# Nanobody replacements against fructose-1,6-bisphosphatase

The target was fructose-1,6-bisphosphatase from leotiomyceta.

Target sequence: MRIPKKRAIYSVNEGNSHYWEDSTKEYFNSLKHPQDDGKPYSARYIGSMVADAYRTLLYGGIFAYPADKKSPKGKLRILYECAPMAMVFENAGGQAVNSKMQRMLEVVPESIHDRSGIYLGSHDEVEKVKLFHK

Starting nanobody, numbered sequentially along the chain: QVQLVESGGGLVQAGGSLRLSCAASGRTFNIIDTGWFRQAPGKEREFVAVVEHSDGGTDYAHSVKGRFTISRDNAKNTVYLQMNSLKPEDTAVYYCAVLQMGSSGEVHVYWGQGTQVTVSS

The two are predicted to dock like this:
Amino acid sequence: MRIPKKRAIYSVNEGNSHYWEDSTKEYFNSLKHPQDDGKPYSARYIGSMVADAYRTLLYGGIFAYPADKKSPKGKLRILYECAPMAMVFENAGGQAVNSKMQRMLEVVPESIHDRSGIYLGSHDEVEKVKLFHK
Amino acid sequence: QVQLVESGGGLVQAGGSLRLSCAASGRTFNIIDTGWFRQAPGKEREFVAVVEHSDGGTDYAHSVKGRFTISRDNAKNTVYLQMNSLKPEDTAVYYCAVLQMGSSGEVHVYWGQGTQVTVSS
């Protein structure tokens, strides 16, 4: 199963947007308000992380659960949630990175309960995330 | 449990058209979206098109955009893929898939058996 290399669909809980760092806000703003004649991305958010991630795996796009000012390390557990999802996406030809743009599968947790933010999705969509978070 | 049956495949000359159908039966509530995928010999299954059930939004793989159209008939629980301007590169087994949310928040994916499309030059 190969994820599409890109898709103009984003999935994130916008209710947390007030607490995102500026680069994260700029990234999502670029999806909603493209600077050229391009079309804005479609928002898809079911509200179940498993459902939103699986939809992203099947159809392409970007799913995000970024770290923010309320949860500076992120909400997802590295070993139980982030790493398994990252393995699935990478095996399908996609990518998964944390909020610091490190490859999720290369993050070394300090404990079994360590948490992280995550961006996962189509290869080219995660490359765009990296461009905004330099 | 959702059962999916694809139909409408066959042999067609390049430049021709086919219309695929994906008929859903069983417990068809809470379907999030329905998609078409294809698998050519020796290649991995790839995304072709999707329709969202909530708002009717559609999207397509780059290689088929402008040539293929996905549509949904709610009354018949059927999703269609209209394939125009077919190319030999479109030769594959075409599968439909349904993403469904369960009552406890779990996710189910159901696949059809596939229908062969062969495009001759």

However plausible they look, all structures and binding effects here were predicted, not measured.

## The three CDR loops

The first mutant combined G35S in CDR1 with V109P in CDR3, which presumably made it a poorer binder than the running best, the starting nanobody. Neither sequence could be placed on the target reliably, so contacts offered no explanation. Serine adds a side chain and proline restricts the backbone, but neither replacement was tested alone. Both were dropped.

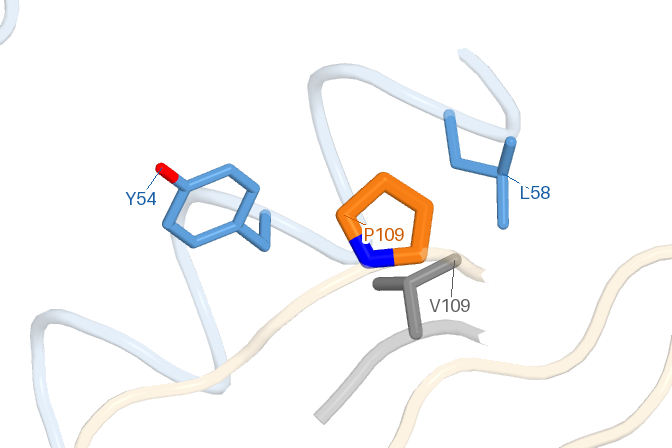
Binder V109P with target Y54 and L58, showing the old side chain in gray, the new one in orange and target residues in blue. Throughout, dashed lines are the polar contacts of just the one model drawn; the text goes by what most predictions agree on, which may be fewer bonds.

With D33F in CDR1, the binder's predicted hold on the target loosened. Exchanging a small acid for an aromatic ring left the binding mode as uncertain as before, with no trustworthy contacts to interpret. The starting sequence remained the running best.

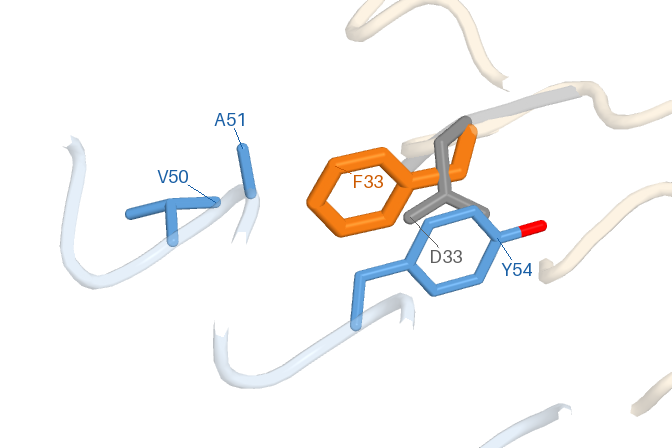
Binder D33F with target V50, A51 and Y54, the old binder overlaid on the new pose.

As a result of I32L in CDR1 and G57F in CDR2, a great deal of predicted affinity was gained. The nanobody now had a credible position on the target. Binder L32 only grazed target I46 and A51, while binder F57 lay against target I9, S42 and R44.

A phenyl ring can cover an isoleucine and the aliphatic stem of an arginine, which glycine cannot do. That made F57 a plausible anchor, although this mutant could not divide the credit. Both replacements were carried forward.

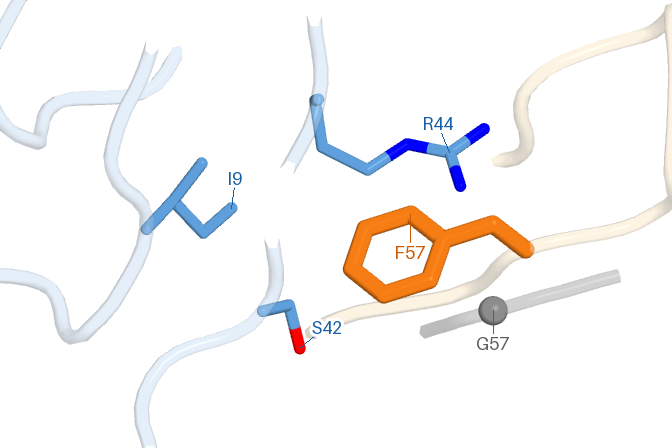
Binder G57F with target I9, S42 and R44.

When the binder carried F57G together with V109L, its computed affinity fell sharply. Back to glycine, binder position 57 lost target I9 and S42 and merely brushed R44. In CDR3, L109 met target Y54 and L58, just as valine had. New packing of binder L32 against target I46, and of binder E52 against target R44, evidently did not compensate. The missing ring seemed the likelier cause, but a cost from L109 could not be excluded. Neither replacement was kept.

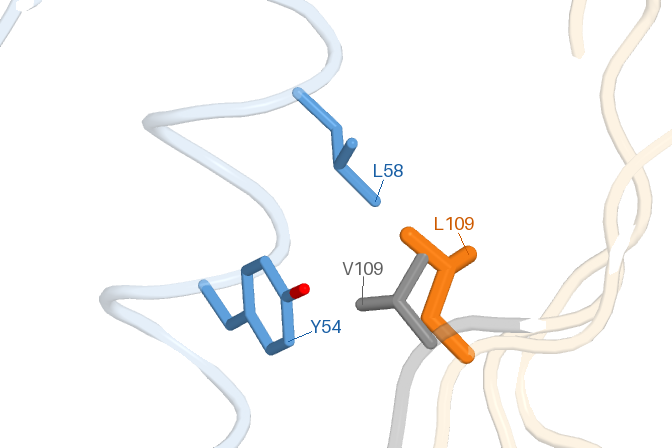
Binder V109L with target Y54 and L58.

## CDR1 and the target helix around R55

When D33F was introduced into the running best, which now contained L32 and F57, modelled binding improved. Binder D33 had touched and hydrogen-bonded to target Y59. F33 instead spread across target R55, L58 and Y59, and binder E52 took over as a hydrogen-bond partner for the tyrosine. Some packing disappeared: binder F37 with target Y59, binder D59 with target R7, and binder L99 with target R55.

Nonpolar cover for this helix apparently outweighed those losses, and F33 was kept. The same replacement had been unfavorable in the starting nanobody, so its value depended on the rest of the binder.

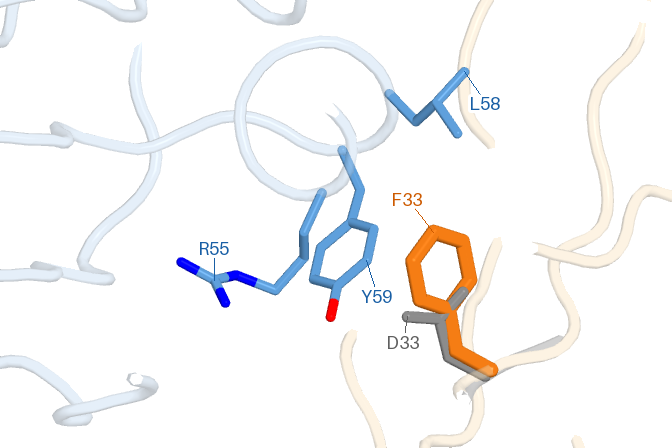
Binder D33F with target R55, L58 and Y59.

Next to be evaluated was F33L, and the result was a tighter predicted binder than the running best. Leucine retained the contact with target R55 but gave up L58 and Y59. Meanwhile, binder L99 returned to target R55, and framework W111 settled against target M1.

One reading that fits all three side chains is that leucine offered the nonpolar surface aspartate lacked, while leaving more room for L99 than phenylalanine did. Reaching more target residues from one position was no guarantee of a better interface. L33 was carried forward.

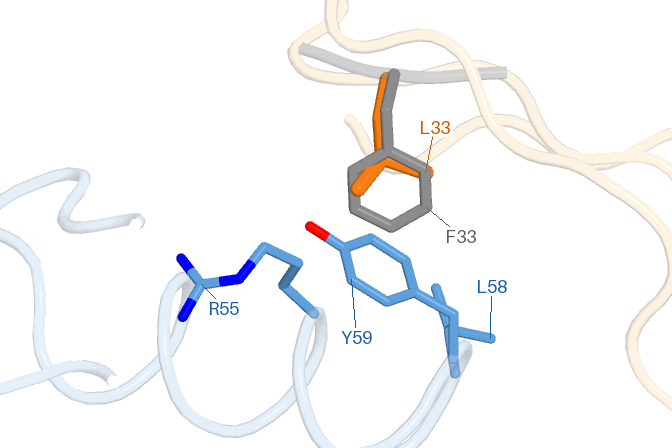
Binder F33L with target R55, L58 and Y59.

## CDR2 opposite target R44 and Y59

In terms of predicted binding, F57R made the nanobody far inferior to the running best. The ring had rested on target I9, S42 and R44, and with arginine there was no longer a dependable pose. A positive charge beside target R44 would probably be repelled, and a flexible, polar-tipped chain is a poor substitute for a ring over I9. The binder kept F57.

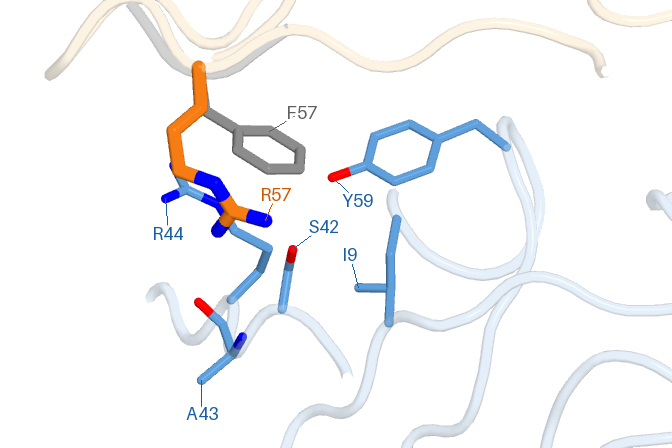
Binder F57R overlaid on the earlier design's pose, with target I9, S42, A43, R44 and Y59.

With D55Y, the modelled grip on the target loosened greatly. Binder D55 had formed a salt bridge with target R44, whereas the tyrosine mutant could not be positioned with confidence. Tyrosine can stack against arginine, but it lacks the negative charge that this site seemed to need. The replacement was discarded.

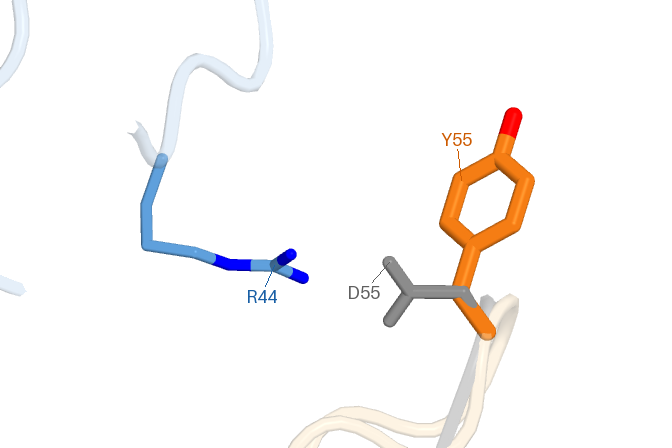
Binder D55Y overlaid on the earlier design's pose, with target R44.

As a result of V50I in the binder, computed affinity was neither appreciably gained nor lost. Isoleucine leaned on target Y59 as valine had, suggesting that there was room for one more carbon but little reward for it. A hydrogen bond from framework E44 to the backbone of target M1 disappeared without an evident net cost. The running best retained valine.

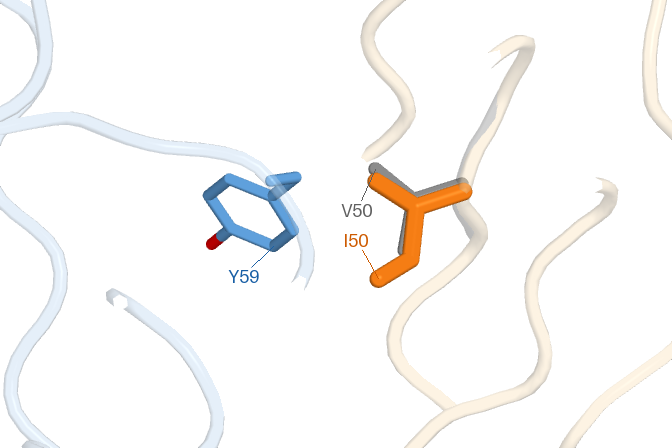
Binder V50I with target Y59.

When the binder carried F57S, its expected affinity dropped steeply. The aromatic contacts with target I9, S42 and R44 gave way to an unresolved binding mode. Since serine is neutral, charge repulsion could not explain every loss at this position. Taken together, the serine, arginine and glycine mutants pointed to a need for a broad nonpolar surface, and F57 stayed.

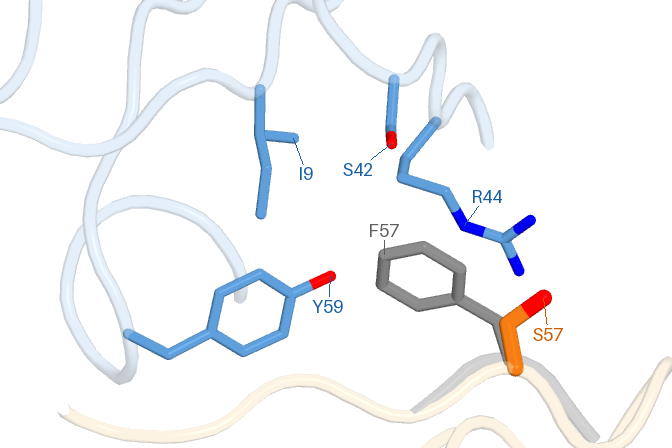
Binder F57S overlaid on the earlier design's pose, with target I9, S42, R44 and Y59.

When D55S was introduced into the running best, predicted binding declined severely. Serine could not reproduce the salt bridge to target R44, and no convincing complex emerged. A small side chain had now fared badly where a bulky one also had, which implicated the missing carboxylate more than crowding. Binder D55 was retained.

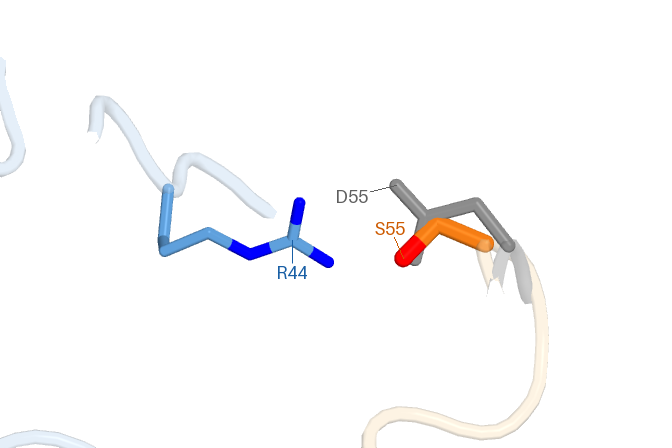
Binder D55S overlaid on the earlier design's pose, with target R44.

## CDR1 and CDR3 near target A51

The next mutant paired L32V with V107E, and it was predicted to be a far looser binder than the running best. Binder L32 had lightly touched target I46 and A51, while V107 in CDR3 had nestled against target V50, A51 and Y54. Neither new residue could be placed reliably. Burying a glutamate against that hydrophobic patch would probably be costly, but the shorter side chain at binder position 32 may also have mattered. Both replacements were dropped.

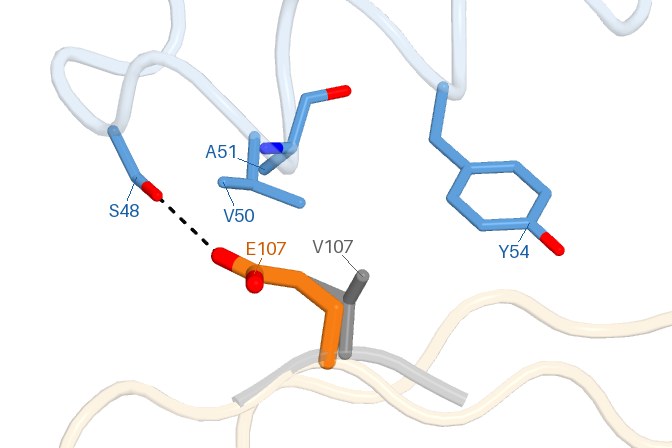
Binder V107E with target S48, V50, A51 and Y54.

On its own, L32T presumably left the binder inferior to the running best. Threonine still skimmed target I46 but no longer reached A51, which binder M101 contacted instead. Such light contacts explained the loss only weakly. Threonine is more polar than leucine and, like the isoleucine and valine seen earlier, branches next to the backbone, so either polarity or loop shape might have contributed. L32 stayed.

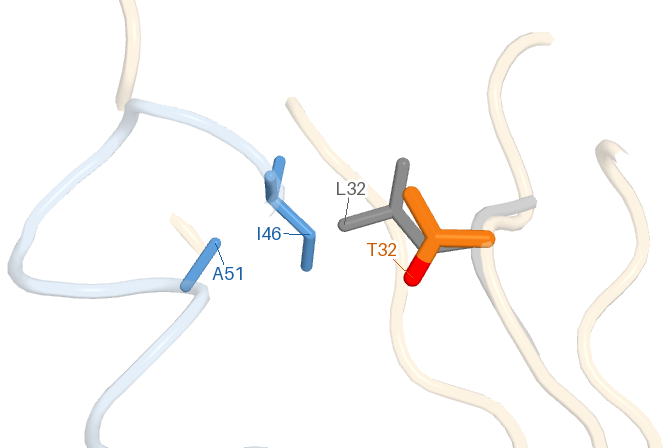
Binder L32T with target I46 and A51.

## The base of CDR2 beside target Y59

With E52K, the binder's computed hold weakened drastically. Binder E52 had linked two parts of the site through a salt bridge to target R44 and a hydrogen bond to target Y59. The lysine mutant had no well-defined placement. Reversing the charge probably turned attraction to R44 into repulsion, as well as removing a hydrogen-bond acceptor. Glutamate was kept.

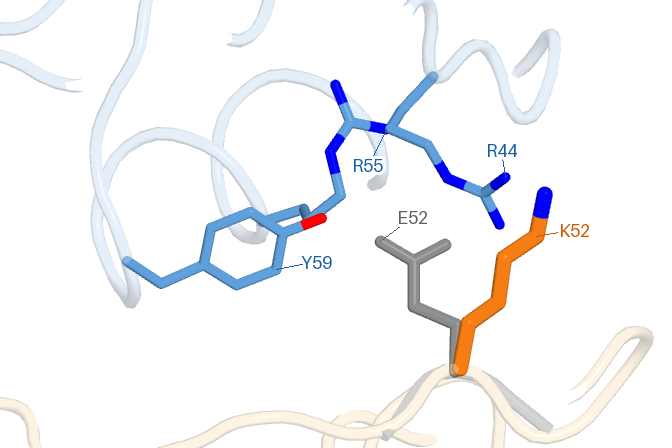
Binder E52K overlaid on the earlier design's pose, with target R44, R55 and Y59.

When the binder carried V50F, its predicted affinity fell a long way. The ring preserved valine's contact with target Y59 and also reached target I9, while binder F37 regained its contact with that tyrosine. However, the backbone-to-backbone hydrogen bond between binder R45 and target R2 was lost. So were the hydrogen bond from binder E52 to target Y59 and the packing of binder L99 against target R55.

Since isoleucine had been tolerated, the ring was probably bulky enough to push neighboring contacts out of alignment. The replacement was not kept.

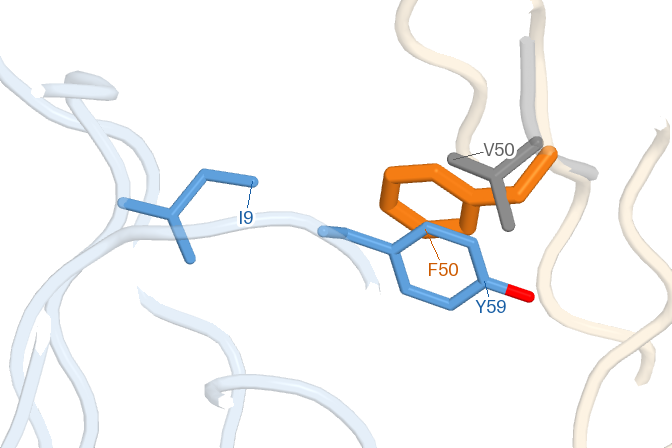
Binder V50F with target I9 and Y59.

## The interface as a whole

The best design overall came from the F33L mutant and differed from the start by I32L, D33L and G57F. It was predicted to bind far better than the starting nanobody, with moderate confidence in the modelled interface.

Final sequence: QVQLVESGGGLVQAGGSLRLSCAASGRTFNILLTGWFRQAPGKEREFVAVVEHSDGFTDYAHSVKGRFTISRDNAKNTVYLQMNSLKPEDTAVYYCAVLQMGSSGEVHVYWGQGTQVTVSS

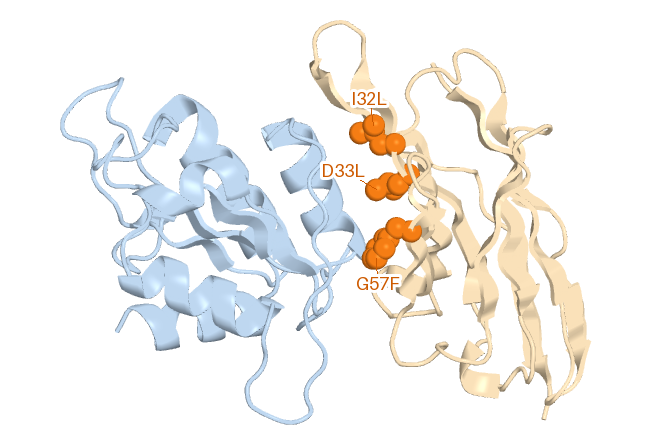
The whole final complex, with the target in pale blue, the binder in pale orange and side chains that differ from the start as orange spheres.

In CDR2, the predictions favored an aromatic ring and two acids around target R44. Binder F57 covered target I9, S42 and R44, while binder E52 and D55 formed salt bridges to the arginine. Along the target's helical surface, they favored medium-sized nonpolar side chains: leucine at binder positions 32 and 33, and valine or isoleucine at 50. In CDR3, L99, V107 and V109 covered target V50, A51, Y54, R55 and L58 between them, although none was varied alone.

The models also placed framework F37, E44, R45, F47 and W111 against the target's N-terminal segment. Target R7 formed a salt bridge with binder D59 and a hydrogen bond with the backbone of binder Y60. Preferences at these positions went untested.

The predictions argued against positive charge at binder position 52 or 57, removing the acid at 55 or the ring at 57, and threonine at 32. Glutamate at 107 was suspect on less direct evidence. They also favored smaller aliphatic side chains over phenylalanine at binder positions 33 and 50, where the ring's extra reach came with lost contacts elsewhere.